A histidine among prolines: an antibody Fv against the proteinase inhibitor SMPI

How does a binder grip a surface that is part greasy, part polar and largely loop? The target is proteinase inhibitor I36 SMPI from Actinosynnema. Its site offers a histidine that can hydrogen-bond and stack, prolines, a leucine and a tryptophan that favor nonpolar cover, exposed loop backbone that needs polar partners, and acidic side chains whose charge has to be reckoned with. The binder is an antibody Fv, its heavy chain marked H: and its light chain L:. Every structure and every outcome here is computed by a prediction model; none is measured in an assay.

Target sequence: MTTSKPIAALATALLALAAAPGAHAATAVADAPAQATCEFAGTLCLWDRTGFTGTRFTVSPFPPGTATCVDLVEHGWGERARSAVNTSTKTMALFLTDDCTGHPYPVDAGSSQSELNIAANSAWVQ

Starting binder: VH: QVQLVQSGAEVKKPGASVKVSCKASGFTFTDYDMHWVRQAPGQRLEWMGWIYPKKGDPIYDAKFQGRVTITRDTSASTAYMELSSLRSEDTAVYYCARLGTRRDPSDVWGQGTLVTVSS VL: DIVMTQSPDSLAVSLGERATINCKSSQSELLSLLLWLYLAWYQQKPGQPPKLLIYWASTRASGVPDRFSGSGSGTDFTLTISSLQAEDVAVYYCKQGLYPSTFGGGTKVEIK

The two are predicted to dock like this:
Amino acid sequence: MTTSKPIAALATALLALAAAPGAHAATAVADAPAQATCEFAGTLCLWDRTGFTGTRFTVSPFPPGTATCVDLVEHGWGERARSAVNTSTKTMALFLTDDCTGHPYPVDAGSSQSELNIAANSAWVQ
Amino acid sequence: QVQLVQSGAEVKKPGASVKVSCKASGFTFTDYDMHWVRQAPGQRLEWMGWIYPKKGDPIYDAKFQGRVTITRDTSASTAYMELSSLRSEDTAVYYCARLGTRRDPSDVWGQGTLVTVSS
Amino acid sequence: DIVMTQSPDSLAVSLGERATINCKSSQSELLSLLLWLYLAWYQQKPGQPPKLLIYWASTRASGVPDRFSGSGSGTDFTLTISSLQAEDVAVYYCKQGLYPSTFGGGTKVEIK
Repeated sequence: MTTSKPIAALATALLALAAAPGAHAATAVADAPAQATCEFAGTLCLWDRTGFTGTRFTVSPFPPGTATCVDLVEHGWGERARSAVNTSTKTMALFLTDDCTGHPYPVDAGSSQSELNIAANSAWVQ
Repeated sequence: QVQLVQSGAEVKKPGASVKVSCKASGFTFTDYDMHWVRQAPGQRLEWMGWIYPKKGDPIYDAKFQGRVTITRDTSASTAYMELSSLRSEDTAVYYCARLGTRRDPSDVWGQGTLVTVSS
Repeated sequence: DIVMTQSPDSLAVSLGERATINCKSSQSELLSLLLWLYLAWYQQKPGQPPKLLIYWASTRASGVPDRFSGSGSGTDFTLTISSLQAEDVAVYYCKQGLYPSTFGGGTKVEIK
């Protein structure tokens, strides 16, 4: 797999495009220009502001189909996420604990939550 | 022995607030989410919210958002639930509970606190 | 919110006979292991807090007699009491533990 850049999908070329928070900016939409873009399949995208804006953090299971707990605190994302998109076909979950041992706050398969009501410290992705 | 012990019954008038305490013993209080659940006479159990005592941030059922405040004091191993703007429909037994998770499936329930709201 | 619908609302069963209680989740598809991992059954007697019987949809809690069993398929879950005893007279609730957590409406079990 080789040669092409793993993220060539870069969409980025895009430069960003879609990927950059708000950058695709065309931005536009319902007025929150946040084209809430979570351009990766099988991925939980988190933003530190509501409406899919601000800085983005993305998490995917690896290898695909493998359930994994991600310690958000360890990645500098403790209590930080304010909106989320789940592009996978499986429900993922956020937790107040940092090791997925608490009770789940679900982010349903294929769903977007423009405002999270949890100050999450870990995420279960699958 | 693992247990949760709640404060005693309360009688309140509409519009008042109530604060129920829940003291934990026999386990590490900061390791477990703590839940509040109520039950009106003859009705189903109704989940209200939970808190993770290590971090102190609660999460609430939308139905109670704006009226409920769940807090804790880690040095006293005690959780609290405060419900404001009480109405007669808030008459219920209020429970605190350490509900099971995928890593520790056991439950611990407090004995319940009857709150009666009447004019 | 996930609605948990229990049936029947009440059930009269002769001593020694089987009692079956159903609980259906409004979640239209089984999309994750999480629903099963946080599906529980409770027994509640008057004046007492709920007592956990079954967790993870089908595992008996410690000290619960083996006449209690839980099972499920998709979004449908069942509590079975294989041989009803006098001390089993109570109200039974299912609960899902995903935010926001919700309980079924309860099933009152009585001796016929």

Residues are numbered sequentially along each chain shown, not by an antibody scheme. Each variant is built on the best design so far, called the baseline.

Problem: H:Ile59 in CDR-H2 packs on target Tyr105, Asn117 and Ile118, while L:Gly97 in CDR-L3 only grazes target His103 and Pro104. I was wondering whether you might tell me if the H:I59L and L:G97A swaps make this a weaker binder.

Solution: Yes, a weaker binder is predicted, and the baseline stays. H:Leu59 keeps the same three contacts, and the backbone of L:Ala97 gains a hydrogen bond to target His103. Yet H:Asp33, H:His35 and H:Gly100 each lose a hydrogen bond to that histidine, which probably costs more than the one gained.

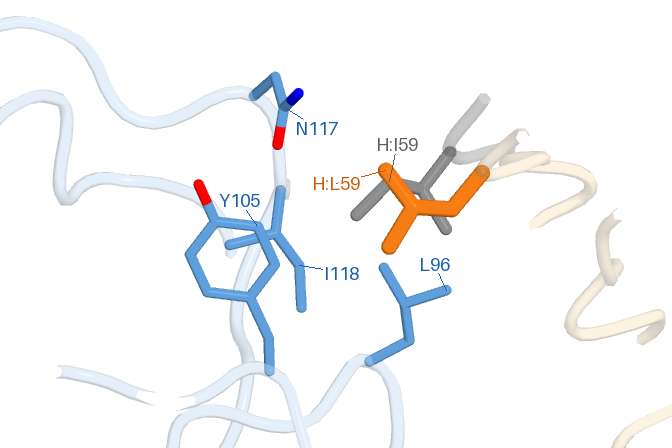
Close-up of the H:I59L swap, old side chain gray, new one orange, with target Leu96, Tyr105, Asn117 and Ile118 in blue. The close-ups each come from a single predicted structure, whose polar contacts are dashed; the text follows the consensus of the predictions, so the two can differ.

Problem: H:Asp33 in CDR-H1 hydrogen-bonds to both the side chain and the backbone of target His103, H:Ile59 packs as before, and H:Arg103 in CDR-H3 packs on target Thr101. Is the combination of H:D33G, H:I59Y and H:R103E expected to increase affinity?

Solution: No; a large decrease is expected, and the baseline stays. The model finds no reliable placement for this variant, so its new contacts cannot be read. One likely factor is that glycine has no side chain with which to replace the aspartate's hydrogen bonds.

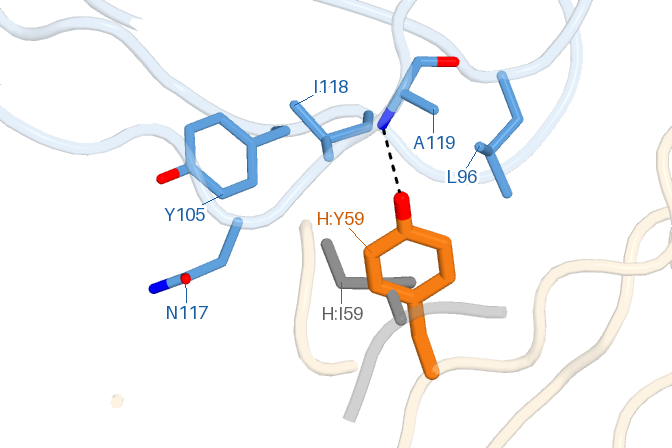
Close-up of the H:I59Y swap with target Leu96, Tyr105, Asn117, Ile118 and Ala119.

Problem: H:Arg103 packs on target Thr101, L:Leu30 in CDR-L1 has no lasting contact, and L:Leu98 in CDR-L3 packs on target Pro104 and Pro106. Compare the variant carrying H:R103H, L:L30S and L:L98I with the baseline: which is predicted to bind more tightly?

Solution: The variant, and all three swaps carry forward. H:His103 and L:Ile98 keep the old contacts, while L:Ser30 now hydrogen-bonds to target Thr91 through its backbone. Those new bonds may help, but the three swaps arrive together and none can claim the gain.

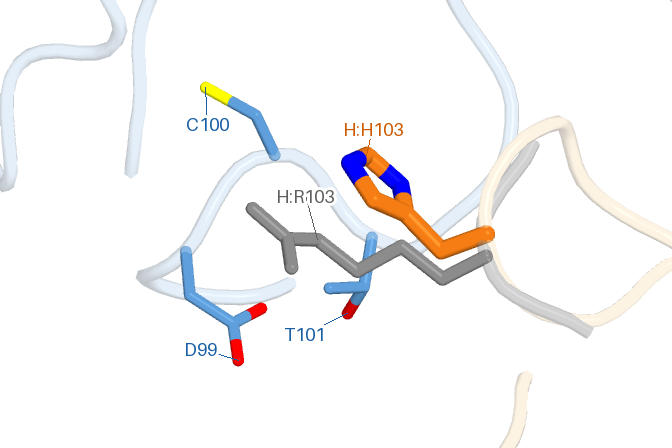
Close-up of the H:R103H swap with target Asp99, Cys100 and Thr101.

Problem: H:Tyr52 in CDR-H2 packs on target Leu96 and Thr97, H:Lys55 lightly touches target Glu79 and Asn121, and L:Leu34 in CDR-L1 packs on target Thr91 and Trp124. Might you tell me if H:Y52V, H:K55L and L:L34M together make a weaker binder?

Solution: Yes, much weaker by prediction, so the baseline stays. No trustworthy pose emerges. Valine lacks tyrosine's aromatic ring, which may leave target Leu96 and Thr97 poorly covered, though the swaps are not separated.

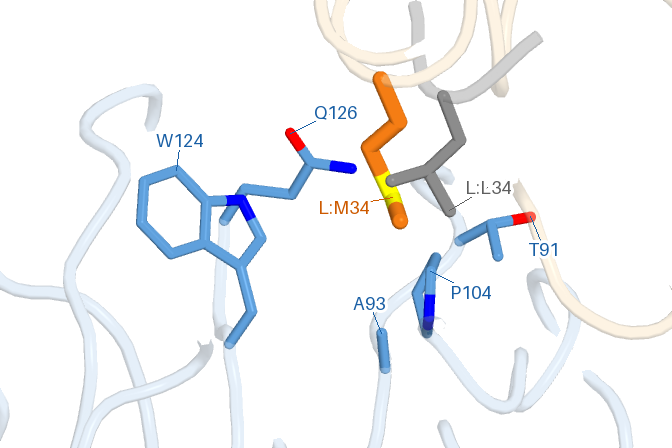
Close-up of the L:L34M swap with target Thr91, Ala93, Pro104, Trp124 and Gln126.

Problem: H:Asp57 in CDR-H2 packs on target Ala119 but sits close to target Glu79, another negative charge. H:His103 packs on target Thr101. Is the H:D57N and H:H103Y pair expected to increase affinity?

Solution: Yes, an increase is expected, and both swaps carry forward. H:Asn57 now hydrogen-bonds to target Glu79 and to the backbone of target Ala119, and H:Tyr103 still packs on target Thr101. L:Ser28 and L:Ser30 also gain hydrogen bonds to target Asp108. Removing the like-charge clash is a plausible cause, although the tyrosine may contribute.

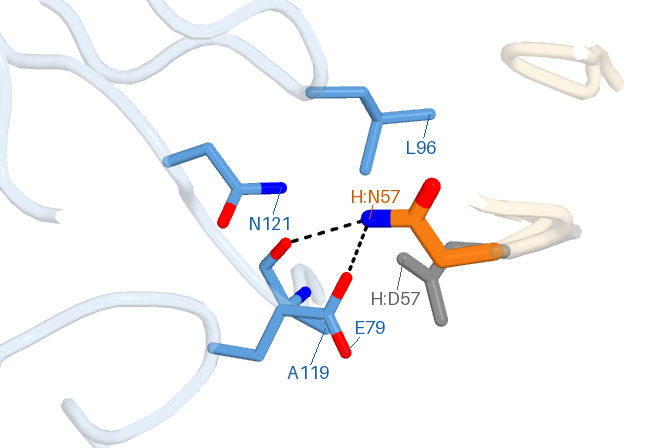
Close-up of the H:D57N swap with target Glu79, Leu96, Ala119 and Asn121.

Problem: H:Asp33 hydrogen-bonds to and packs on target His103, and the backbone of H:Gly100 in CDR-H3 hydrogen-bonds to the same residue. Compare the H:D33Q and H:G100L variant with the baseline: which should bind more tightly?

Solution: The baseline, by a wide predicted margin, and it stays. H:Gln33 keeps both hydrogen bonds, but H:Leu100 merely grazes target His103, and neighboring H:Leu99 and H:Thr101 lose hydrogen bonds. A bulky side chain in place of glycine may disturb this loop; the loss of H:Asp33's charge may also matter.

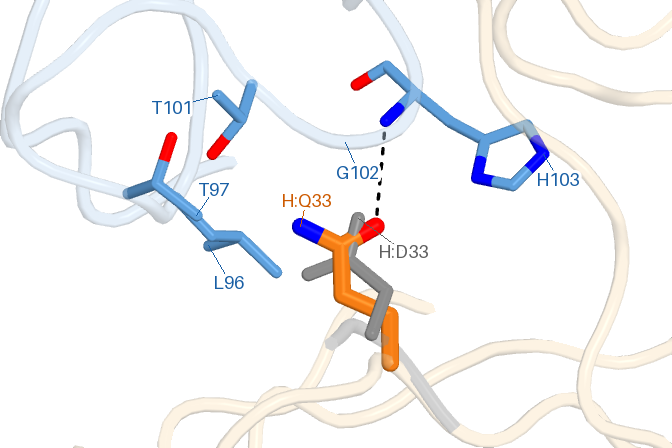
Close-up of the H:D33Q swap with target Leu96, Thr97, Thr101, Gly102 and His103.

Problem: H:Tyr52 packs on target Leu96 and Thr97. H:Thr101 in CDR-H3 packs on target Gly102 and His103 and hydrogen-bonds to the backbone of target Thr101. Do H:Y52W and H:T101L make a weaker binder?

Solution: Yes, a weaker one is predicted, and the baseline stays. H:Trp52 reaches target Asp98 as well, but H:Leu101 keeps only packing, on target Thr101 and Gly102. Leucine has no hydroxyl to restore the lost hydrogen bond, a likely part of the cost.

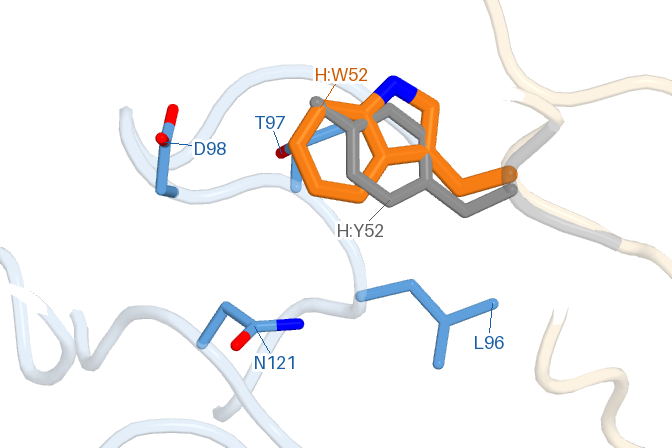
Close-up of the H:Y52W swap, the old binder laid onto the new pose, with target Leu96, Thr97, Asp98 and Asn121.

Problem: H:Ile51 in CDR-H2 brushes target Leu96, L:Leu34 packs on target Trp124, and L:Gly97 grazes target His103 and Pro104. Is the set H:I51L, L:L34R and L:G97V expected to increase affinity?

Solution: No; a large decrease is expected, and the baseline stays. L:Val97 packs on target His103, but L:Arg34 holds no lasting contact, and hydrogen bonds from H:Asn57, L:Ser28 and L:Tyr38 disappear. A charged arginine is probably a poor stand-in for leucine's nonpolar packing.

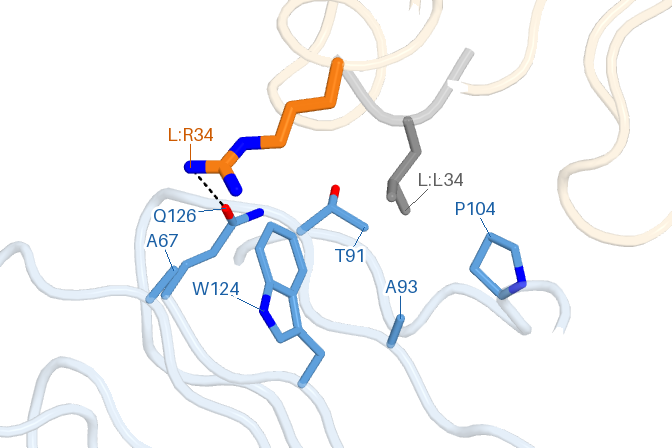
Close-up of the L:L34R swap with target Ala67, Thr91, Ala93, Pro104, Trp124 and Gln126.

Problem: H:Asp33 hydrogen-bonds to target His103, as does the backbone of H:Leu99 in CDR-H3. Compare the H:D33T and H:L99H variant with the baseline: which is predicted to bind more tightly?

Solution: The baseline does, by far, and it stays. The binder shifts on the target. H:His99 hydrogen-bonds to and packs on target His103, and H:Lys54 forms a salt bridge with target Asp98, but H:Thr33 only skims target Thr97. Losing the acid's hydrogen bonds may outweigh those gains.

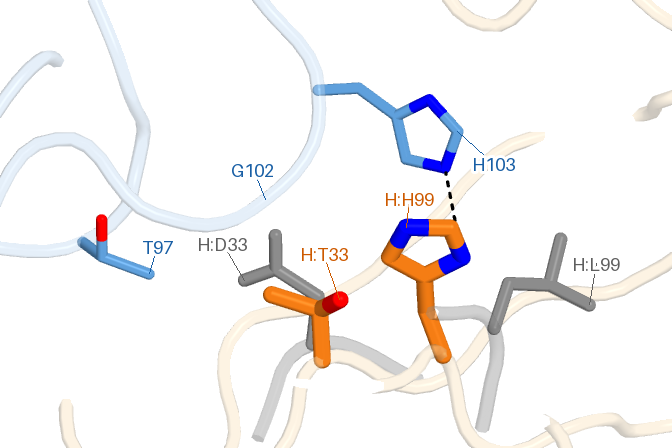
Close-up of the H:D33T and H:L99H swaps, the old binder laid onto the new pose, with target Thr97, Gly102 and His103.

Problem: L:Ser28 in CDR-L1 hydrogen-bonds to target Asp108, and nearby L:Leu31 packs on target Thr91, Pro106 and Asp108. Would L:S28D with L:L31I make a weaker binder?

Solution: Not weaker, just equivalent by prediction; the baseline stays. L:Asp28 loses its contact, as might be expected of one acid facing another, and L:Ile31 keeps only target Thr91. Small contacts gained elsewhere may offset this, but the contacts do not settle why the result is level.

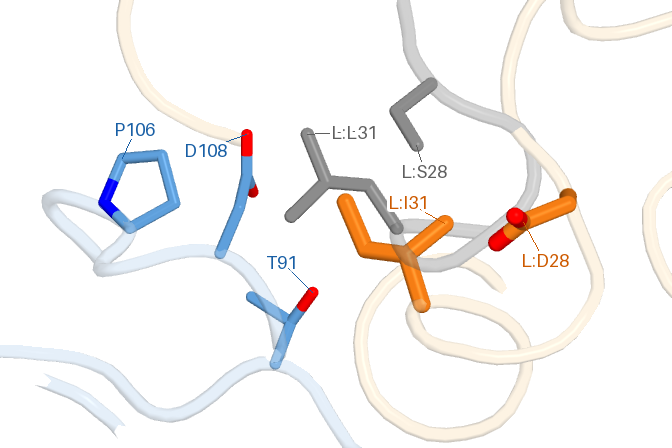
Close-up of the L:L31I and L:S28D swaps with target Thr91, Pro106 and Asp108.

Problem: L:Leu34 packs on target Trp124. L:Tyr99 in CDR-L3 packs on target Tyr105 and shares a backbone hydrogen bond with target Pro104. Is the L:L34R and L:Y99N pair expected to increase affinity?

Solution: No; a large decrease is expected, and the baseline stays. The model gives no dependable pose. Arginine again puts charge where leucine packed, and asparagine lacks the aromatic ring that covered target Tyr105; either could hurt.

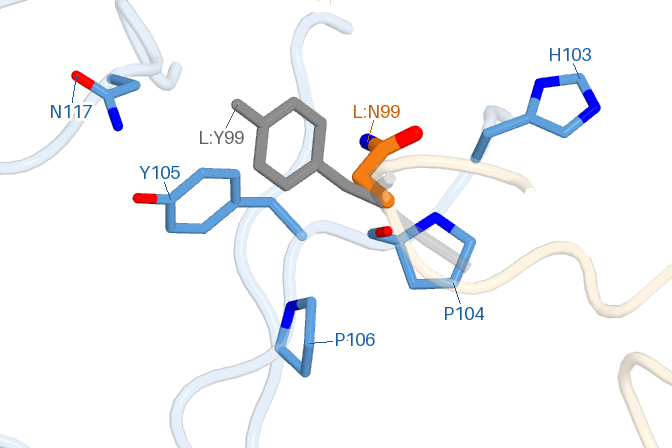
Close-up of the L:Y99N swap, the variant laid onto the earlier design's pose, with target His103, Pro104, Tyr105, Pro106 and Asn117.

Problem: L:Tyr38 in CDR-L1 packs on target His103 and Pro104 and hydrogen-bonds to the backbone of target Gly102. L:Gly97 grazes target His103 and Pro104. Compare the L:Y38F and L:G97R variant with the baseline: which should bind more tightly?

Solution: The baseline, by a large predicted margin, and it stays. L:Arg97 packs on target His103 and adds a backbone hydrogen bond, while L:Phe38 touches only target Pro104. Phenylalanine has no hydroxyl to make tyrosine's hydrogen bond, which probably contributes.

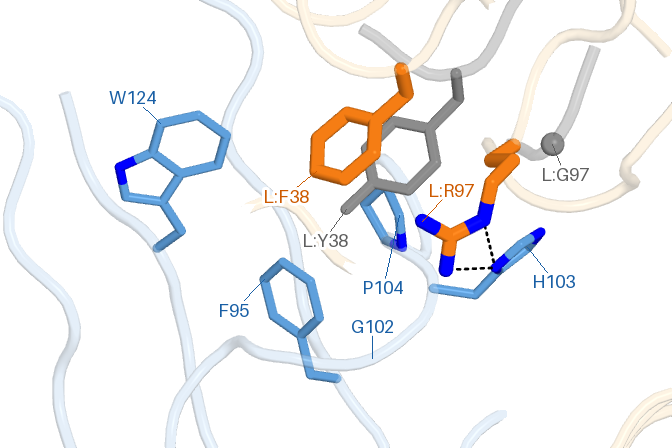
Close-up of the L:Y38F and L:G97R swaps with target Phe95, Gly102, His103, Pro104 and Trp124.

Problem: H:Asp33 hydrogen-bonds to the side chain and backbone of target His103, and L:Ile98 packs on target Pro104 and Pro106. Do H:D33E and L:I98L make a weaker binder?

Solution: Not weaker; stronger, by prediction, and both swaps carry forward. H:Glu33 keeps both hydrogen bonds and packs on target Gly102, while L:Leu98 holds the same prolines. Glutamate preserves the negative charge with a longer side chain, which may suit the histidine, though the partner swap shares any credit.

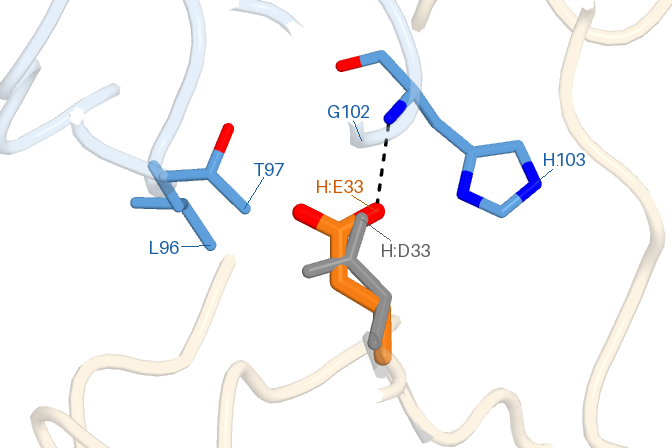
Close-up of the H:D33E swap with target Leu96, Thr97, Gly102 and His103.

Problem: H:Ile59 packs on target Tyr105, Asn117 and Ile118, and L:Tyr38 now packs on target Pro104 alone. Is the H:I59Q and L:Y38H pair expected to increase affinity?

Solution: No; a large decrease is expected, and the baseline stays. No reliable pose appears. Glutamine's polar amide is probably a poor substitute for isoleucine's nonpolar packing, but the histidine swap could also be at fault.

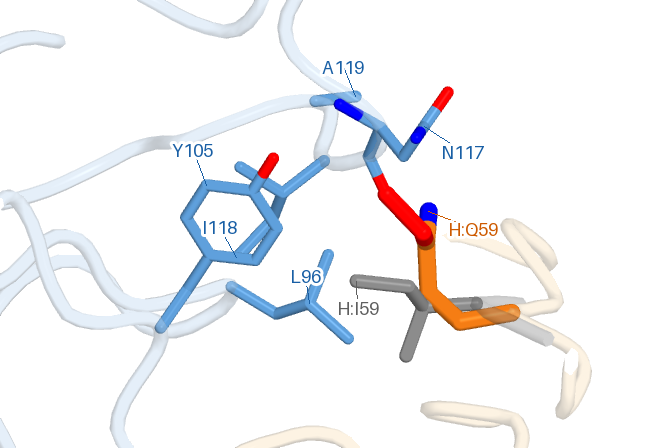
Close-up of the H:I59Q swap with target Leu96, Tyr105, Asn117, Ile118 and Ala119.

The best design overall is therefore the one carrying H:D33E, H:D57N, H:R103Y and L:L30S relative to the start, with L:98 back to leucine. It is predicted to bind far better than the starting binder.

Final binder: VH: QVQLVQSGAEVKKPGASVKVSCKASGFTFTDYEMHWVRQAPGQRLEWMGWIYPKKGNPIYDAKFQGRVTITRDTSASTAYMELSSLRSEDTAVYYCARLGTRYDPSDVWGQGTLVTVSS VL: DIVMTQSPDSLAVSLGERATINCKSSQSESLSLLLWLYLAWYQQKPGQPPKLLIYWASTRASGVPDRFSGSGSGTDFTLTISSLQAEDVAVYYCKQGLYPSTFGGGTKVEIK

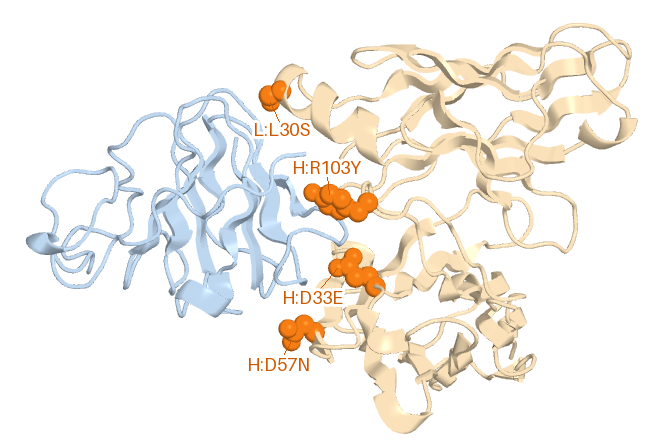
The whole final complex, target pale blue and binder pale orange, with side chains that differ from the start as orange spheres.

What does this target want from a binder? The predictions favor an acid at H:33 facing target His103: aspartate serves and glutamate sits in the best design, while glycine, glutamine and threonine all appear in variants that fall far. They favor isoleucine at H:59, since leucine, tyrosine and glutamine each came with a loss, and tyrosine at H:52 over target Leu96 and Thr97. At H:57, near target Glu79, neutral asparagine looks better than aspartate. At H:103, histidine and then tyrosine accompanied gains. The loop from H:99 to H:101 is best left alone, because it supplies hydrogen bonds to the target.

On the light chain, the predictions favor serine at L:30, a nonpolar residue at L:34, tyrosine at L:38 and L:99, and glycine at L:97. Either leucine or isoleucine seems to serve at L:98 against the prolines, and L:28 and L:31 tolerated their joint change. The things to avoid are negative charge beside target Glu79, arginine at L:34 and added bulk at L:97. Most of these swaps were tried in company, so each lesson is a lead to test singly, not a settled rule.